# Side-chain swaps in a minibinder against a pentapeptide repeat-containing protein

The starting design is a 63-residue minibinder whose first strand lies alongside a strand of its target, a pentapeptide repeat-containing protein from an unclassified Frigoribacterium. Structures and outcomes alike are computed rather than measured, with each effect drawn from comparing predicted interfaces.

Target: MRVERPRWGSAELFDAELRSVHLVGGKIDFLNLRGARLTDVVIEGCTIGELDLGGVQALRVALVDCRIGTLDVTRASLSHTDLRTSDFSRIDGFEGLRGATIDELQLATFAPTMAAHLGLVVG

Starting design: MSYTLESIEIRFKDDDGETVTLTLRFRNGDEVRTETREIEAEDLAAFMTEEGKAALYREAVER

In silico complex, binder last:
């Protein structure tokens, strides 16, 4: 018996305080920021399997040119947060994005999730 | 007239998901000093503490 796929690219920053941080480029499977405090944080040009922002308190965060598999914003408080230019395959805890800035392409992409959040049934 | 931490860059590797390149940028007016380390992604938390940043400050400024 052998393990053929060890866990890759995991950064554990839960409950951390990040100020003036630029996360840039490359690939990581899991970035855990659960419960963190973020001020002036830019995540740019990254491919991220799962980005956990659950319970995060953030001021001025931007996700720029990223490809993100799952974004978890359950119970997040995100002030002045900009999502424009990034792709997200799945968003958990969508209400946590209250107040975030999105672009027109994202509006179309997020429409089914927003409809489901409001309890709309789309046929 | 001392250096202050201006920004932190964390660069993820495409083909090795276990390491990152961590760069701290310190500024004093027009003067910029940087300290760069390759570290395990799981160790990032230690460098985000005030103690970790102070150690990197000394290496960037006092070389």
């Amino acid at each position: 018996m052998r393990v053929e796929r060890p866990r890759w690219g995991s950064a554990e920053l839960f409950d951390a305080e990040l100020r003036s941080v630029h996360l840039v480029g490359g690939k990581i499977d899991f970035l855990n920021l659960r419960g963190a405090r973020l001020t002036d944080v830019v995540i740019e040009g990254c491919t991220i399997g799962e980005l956990d922002l659950g319970g995060v308190q953030a001021l001025r965060v931007a996700l720029v040119d990223c490809r993100i598999g799952t974004l978890d914003v359950t119970r997040a408080s995100l002030s002045h947060t900009d999502l424009r230019t990034s792709d997200f395959s799945r968003i958990d805890g969508f209400e946590g994005l209250r107040g975030a800035t999105i672009d027109e392409l994202q509006l179309a992409t997020f429409a089914p999730t927003m409809a489901a959040h409001l309890g709309l049934v789309v046929g | 007239m001392s250096y202050t931490l201006e920004s932190i860059e964390i660069r993820f590797k495409d083909d090795d998901g276990e390491t990152v390149t961590l760069t701290l940028r310190f500024r004093n007016g027009d003067e910029v000093r940087t300290e760069t380390r390759e570290i395990e992604a799981e160790d990032l938390a230690a460098f985000m503490t005030e103690e970790g940043k102070a150690a990197l400050y000394r290496e960037a400024v006092e070389r």

Binder residues Ile8, Ile10 and Phe12 form backbone hydrogen bonds along target Ser20, His22 and Val24, while their side chains cover a hydrophobic patch that includes target Val21, Leu23 and Ile28. From the binder's first helix, Leu44 and Met48 rest against target Leu13.

Each design is made from the best so far, called the template. Residues belong to the binder unless marked as the target's.

## Glu6→Arg, Phe12→Ala, Glu18→Lys and Leu44→Tyr

The predicted effect of these swaps on binding is strongly negative. No reliable pose emerges. Alanine removes the ring that covers target Leu23, Gly26 and Ile28, and tyrosine may crowd target Leu13, but simultaneous swaps cannot be judged separately.

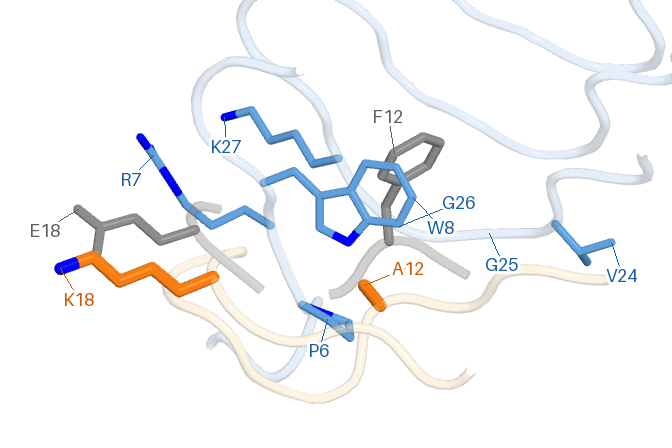
Phe12→Ala and Glu18→Lys near target Arg7, Trp8 and Val24 to Lys27, with old side chains gray, new ones orange and target residues blue. In every panel, a dashed line is a polar contact in that particular model; the text counts only contacts that most of the models share.

## Arg33→Lys

When you put Arg33→Lys into the binder, predicted affinity rises, and this design becomes the template. Neither residue makes lasting contact with the target from this third-strand position, so the contacts do not explain the gain.

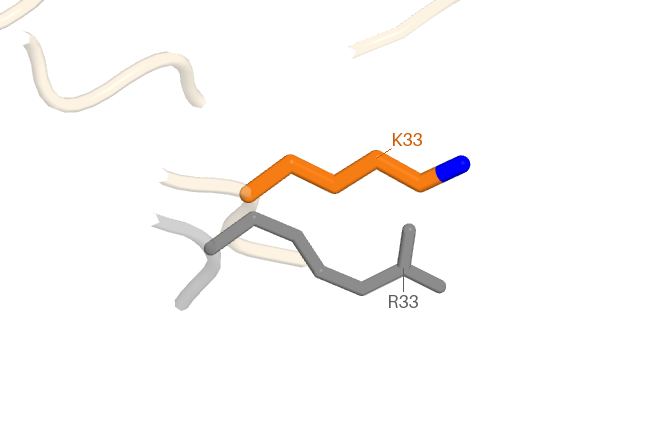
Arg33→Lys, with no target residue close enough to draw.

## Arg11→Asn

In the Arg11→Asn mutant, modelled binding is greatly diminished. Both first-strand residues lie against target Val24, but neighboring Phe12 loses a contact with target Cys46. Asparagine is shorter and generally less suited to strands, so it may unsettle the pairing.

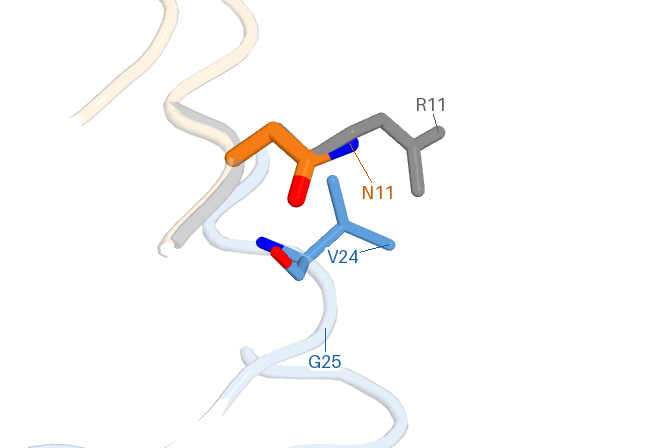
Arg11→Asn beside target Val24 and Gly25.

## Glu18→Lys

With Glu18→Lys alone, predicted binding moves sharply upward, making this the template. The loop residue trades a salt bridge to target Arg7 for packing against target Trp8. Phe12 loses touch with target Cys46, and Gly17 loses its backbone bond to target Gly9.

Lysine's long side chain suits an aromatic neighbor, but these mixed changes do not readily explain so large a gain. The same swap appeared in the first design, which shows that a losing group can hide a useful member.

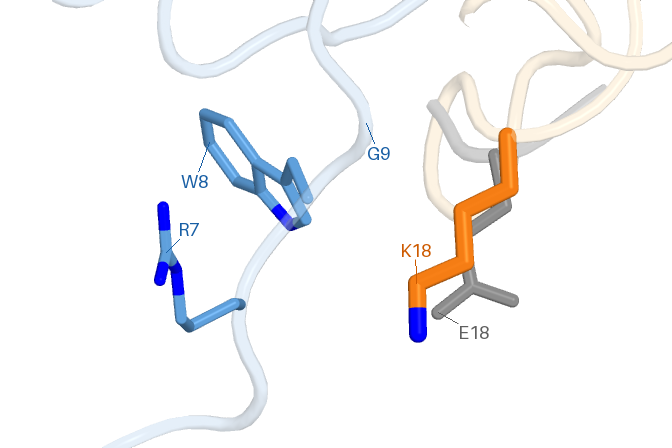
Glu18→Lys beside target Arg7, Trp8 and Gly9.

## Glu9→Lys, Phe12→Met, Asp43→Asn and Ala45→Ser

The computed effect of this group is strongly negative, and the binder's placement becomes uncertain. Of the replaced residues, only Phe12 has substantial contacts in the template. Flexible methionine may cover target Leu23 and Ile28 less well than a rigid ring does.

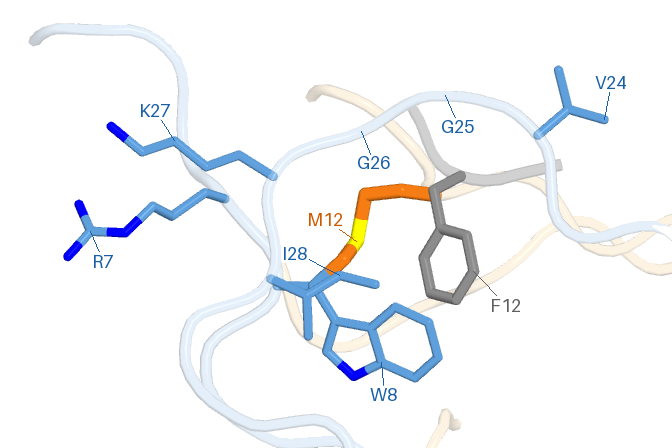
Phe12→Met near target Trp8 and Val24 to Ile28.

## Ile8→Phe

When Ile8→Phe enters the first strand, expected affinity falls steeply. Phenylalanine still meets target Val21 and keeps the backbone bond to target His22, but the bond to target Ser20 disappears. The ring is probably too bulky for this end of the strand to lie close.

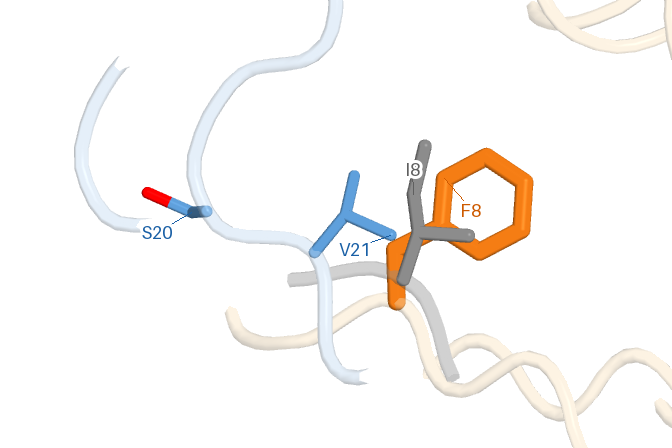
Ile8→Phe beside target Ser20 and Val21.

## Thr4→Glu

The Thr4→Glu mutant roughly preserves predicted binding, and the template stays. Neither residue engages the target from this early part of the first strand, which may be why the added charge matters little.

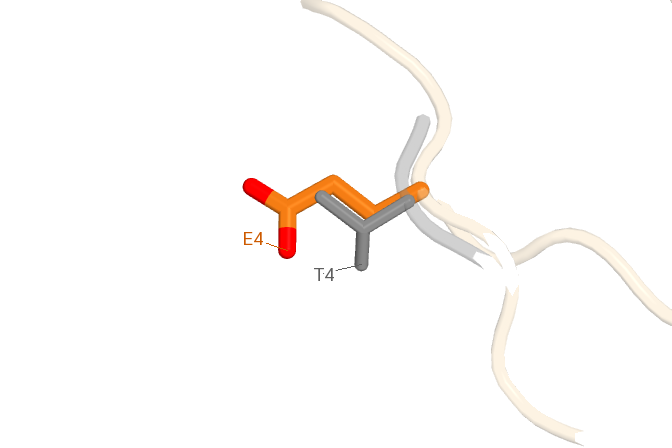
Thr4→Glu, with no target residue within drawing range.

## Glu6→Lys, Phe12→Ile, Asp16→Asn and Glu42→His

For these swaps, the direction of modelled binding is downward. Ile12 maintains contact with target Leu23 and Ile28, His42 gains a backbone bond to target Ser10, and position 6 still only grazes target Ser20. Asn16, however, loses the loop's backbone bond to target Gly9. That loss or the smaller side chain at position 12 may outweigh the gain.

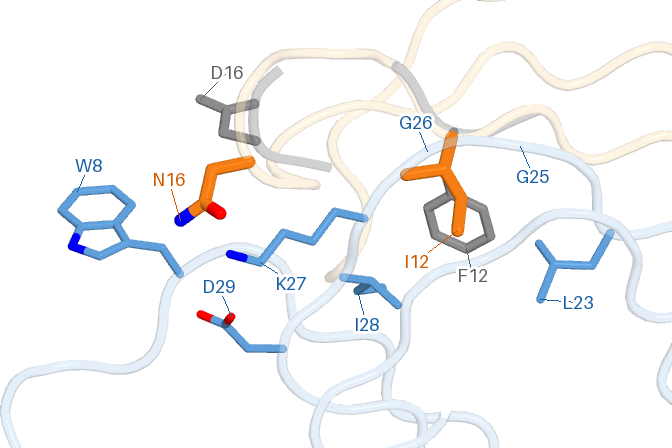
Phe12→Ile and Asp16→Asn near target Trp8, Leu23, Lys27 and Ile28.

## Ser2→Asn

The predicted effect of Ser2→Asn is essentially neutral, so the template keeps serine. Both residues are small and polar, and neither holds a target contact from this loop near the chain's start.

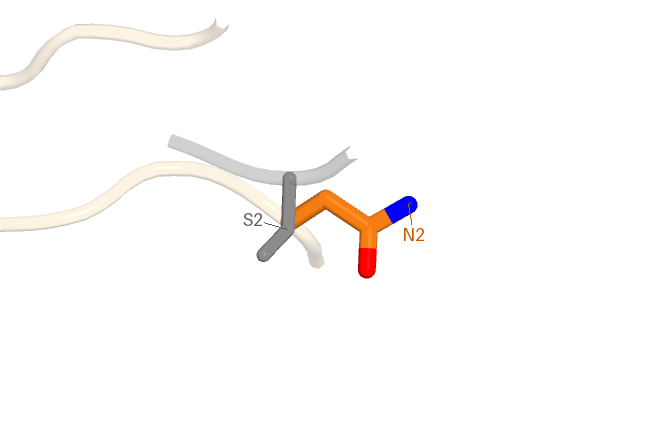
Ser2→Asn, with no target residue near enough to show.

## Ile8→Thr, Glu9→Leu, Tyr57→Lys and Glu59→Ala

When you introduce these swaps, computed affinity rises, and all four pass into the template. Thr8, branched like isoleucine, keeps the backbone bonds to target Ser20 and His22 and the contact with target Val21. Leu9 settles against target His22, which glutamate only brushed. Positions 57 and 59, in the second helix, remain out of steady contact.

Elsewhere, Phe12 gains target Gly25, while Lys18 loses its packing against target Trp8 and Met48 loses target Leu18. A better fit along the first strand is plausible, although no swap is isolated.

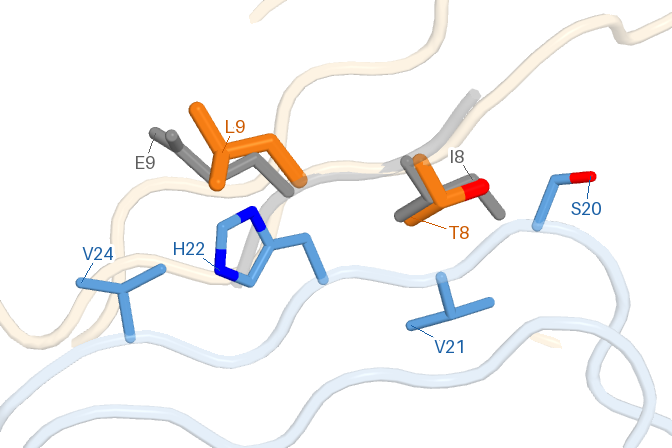
Ile8→Thr and Glu9→Leu beside target Ser20, Val21, His22 and Val24.

## Leu9→Lys, Asp16→Asn, Ala41→Ile and Leu44→Ala

In this mutant, predicted binding is greatly diminished, and the binder sits differently. Position 9 moves from target His22 to target Glu17, and Asn16 lacks the bond to target Gly9. Ala44 scarcely reaches target Leu13, while Ile41 presses against target Trp8, Ala11 and Leu13. Moving bulk along the helix may help displace the binder.

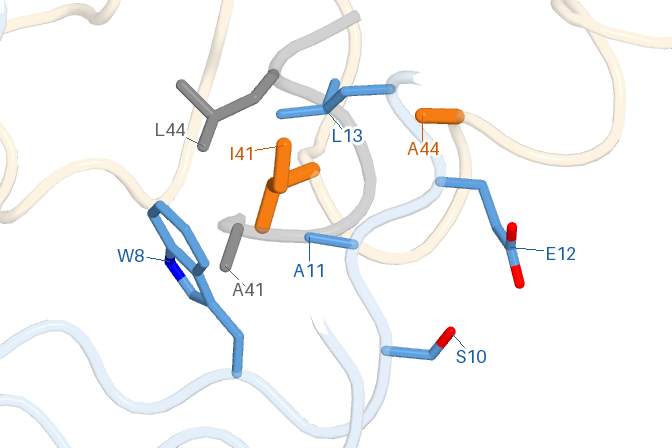
Ala41→Ile and Leu44→Ala near target Trp8 and Ser10 to Leu13.

## Ser7→Asp, Leu9→Glu, Lys18→Glu and Arg37→Tyr

These swaps send expected binding sharply downward. Glu9 leans on target Val24 instead of target His22, Glu18 has no lasting partner, and the loop loses backbone bonds to target Gly9 and Lys27. Positions 7 and 37 still make little or no contact.

Phe12 exchanges target Gly25 for target Ala11, Leu31 and Cys46, so new contacts need not mean a better design. The added negative charge may disturb the strand and loop.

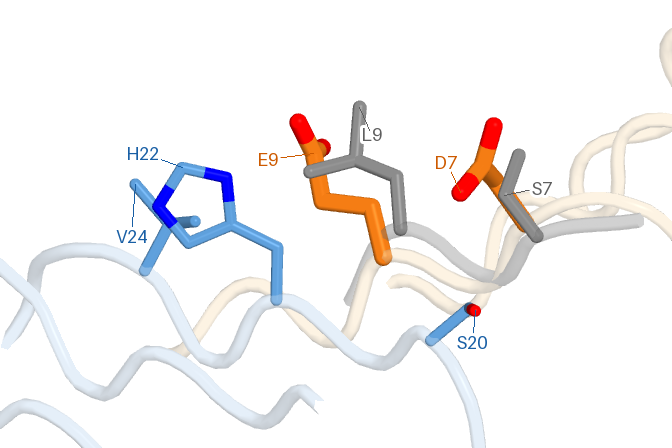
Leu9→Glu and Ser7→Asp beside target Ser20, His22 and Val24.

## Glu6→Thr, Ser7→Asp, Gly17→Asn and Leu44→Ile

The modelled effect of this combination is strongly negative. Positions 6 and 7 still skim target Ser20, Ile44 retains target Leu13, and Met48 regains target Leu18. The clearest losses are in the loop: Asn17 touches target Lys27 without glycine's backbone bond, and Asp16 loses its bond to target Gly9. Glycine's flexibility may permit a turn that supports both.

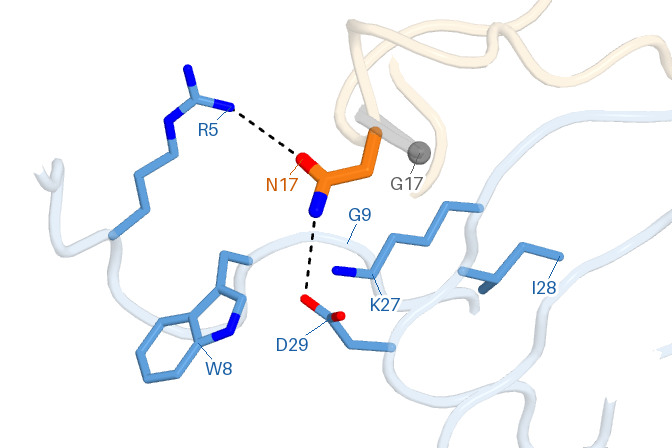
Gly17→Asn near target Trp8, Gly9 and Lys27.

## Thr8→Ser, Ile10→Glu, Asp14→Asn and Ala41→Gly

When you make these swaps, predicted affinity falls steeply, leaving no dependable pose. Glutamate would put a charge where Ile10 meets hydrophobic target Leu23, a likely penalty. Serine and glycine may also loosen the strand and helix, respectively.

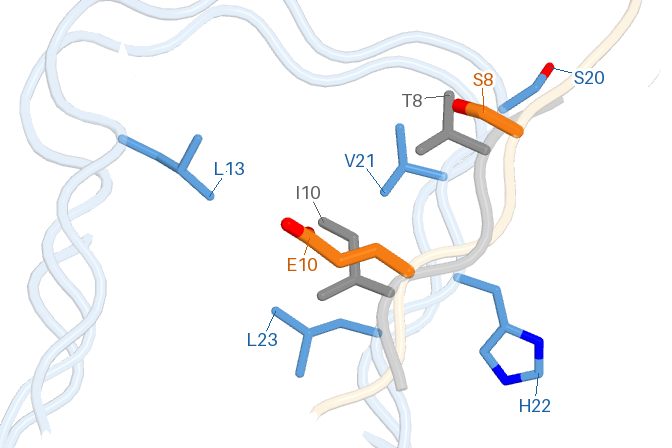
Ile10→Glu and Thr8→Ser laid onto the template's pose, near target Leu13 and Ser20 to Leu23.

## Ser7→Tyr, Ile10→Phe, Phe12→Val and Ala41→Val

This mutant's computed binding is much diminished, and its pose shifts. Phe10 reaches target Val21 as well as Leu23, and Val41 meets target Gly9. However, Val12 loses target Leu23, Gly25 and Ile28, and the loop's bonds to target Gly9 and Lys27 vanish. A ring at position 10 apparently does not replace one at position 12.

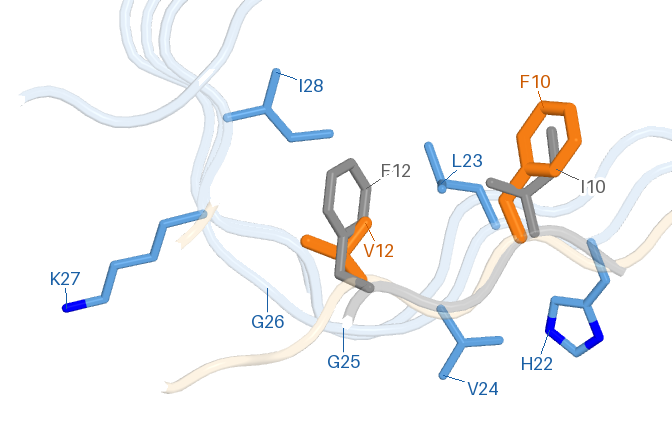
Phe12→Val and Ile10→Phe along target His22 to Ile28.

## Thr8→Ala, Phe12→Leu, Lys33→Arg and Lys53→Leu

Here the direction of predicted binding is steeply downward, and the binder cannot be placed with confidence. Alanine offers less surface to target Val21, and leucine may not span the patch that Phe12 covers. The design also reverses the favorable swap at position 33, so several causes are possible.

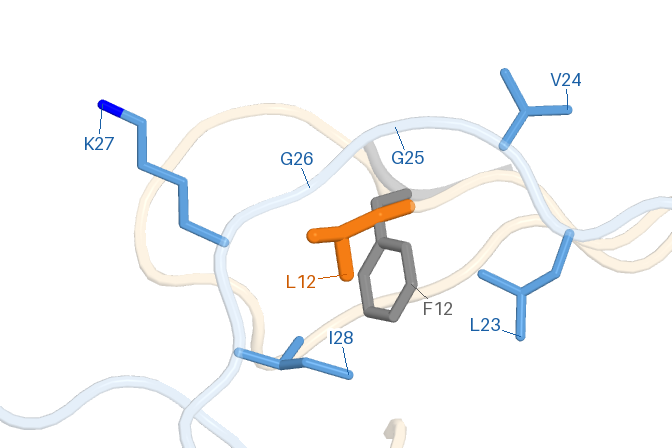
Phe12→Leu laid onto the template's pose, beside target Leu23 to Ile28.

## Lys18→Glu

The expected effect of Lys18→Glu on binding is negative. Lysine only brushes target Arg7 and Gly9, whereas glutamate rests against target Gly9 and Phe12 gains target Cys46. These contacts do not explain the decline, but the reversal supports the earlier preference for lysine.

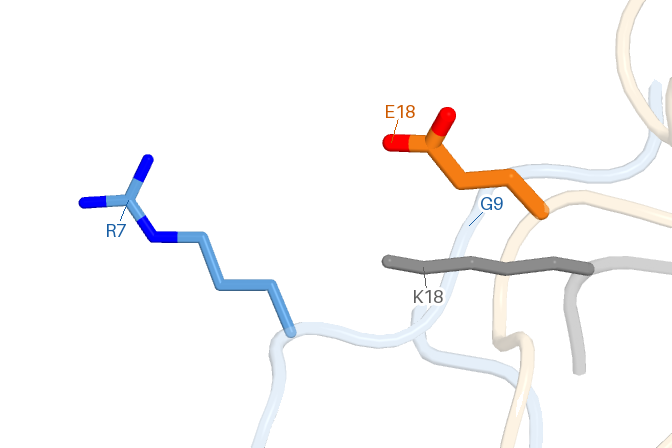
Lys18→Glu beside target Arg7 and Gly9.

## Ile10→Gly, Phe12→Tyr, Ala45→Leu and Met48→Lys

When these swaps go into the binder, modelled affinity falls sharply, and no trustworthy pose remains. Glycine removes a side chain from beside target Leu23, tyrosine brings a hydroxyl to the hydrophobic patch, and lysine brings charge toward target Leu13. Leu45 might also hinder the backbone bond to target Glu12. Any of these could contribute.

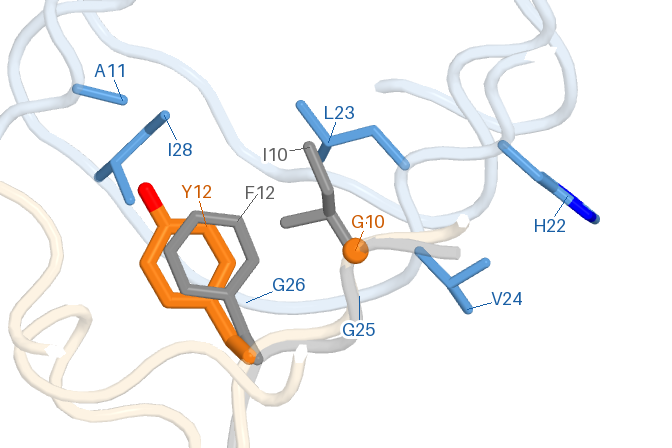
Phe12→Tyr and Ile10→Gly laid onto the template's pose, near target Ala11, Leu23, Val24 and Ile28.

## The final design and what the target wants

The best design carries Ile8→Thr, Glu9→Leu, Glu18→Lys, Arg33→Lys, Tyr57→Lys and Glu59→Ala. It is predicted to bind far better than the starting design, and its interface is modelled with confidence.

Final design: MSYTLESTLIRFKDDDGKTVTLTLRFRNGDEVKTETREIEAEDLAAFMTEEGKAALKRAAVER

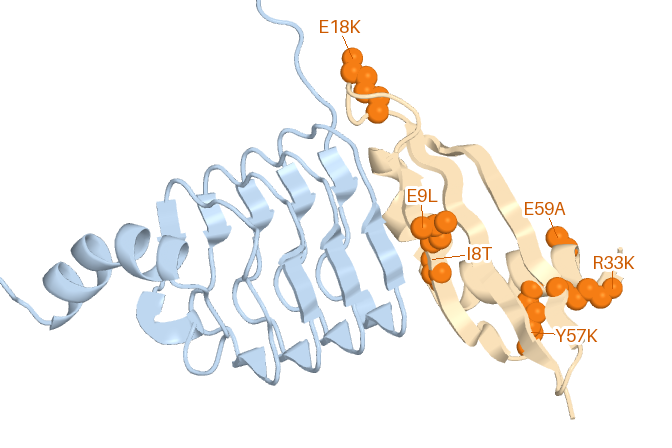
The final complex, with the target pale blue, the binder pale orange and side chains that differ from the start as orange spheres.

The predictions favor a binder strand paired with target Ser20 to Val24. Position 8 suits a compact branched residue, threonine or isoleucine. Leu9 covers target His22, and arginine is preferred to asparagine at position 11, beside target Val24. Ile10 and Phe12 supply hydrophobic cover around target Leu23 and Ile28. Every design replacing either fares worse, though always alongside other swaps.

Around that strand, the predictions favor keeping the backbone bonds from Asp16 and Gly17 to target Gly9 and Lys27. The helix adds backbone bonds from Glu42 and Ala45 to target Ser10 and Glu12, with nonpolar Leu44 and Met48 against target Leu13. Single swaps support lysine at positions 18 and 33, for reasons the contacts leave unclear.

The clearest things to avoid are phenylalanine at position 8, asparagine at 11 and glutamate at 18. With less certainty, the predictions also discourage shrinking or charging the side chains on the hydrophobic patches, and disturbing the loop at positions 16 and 17.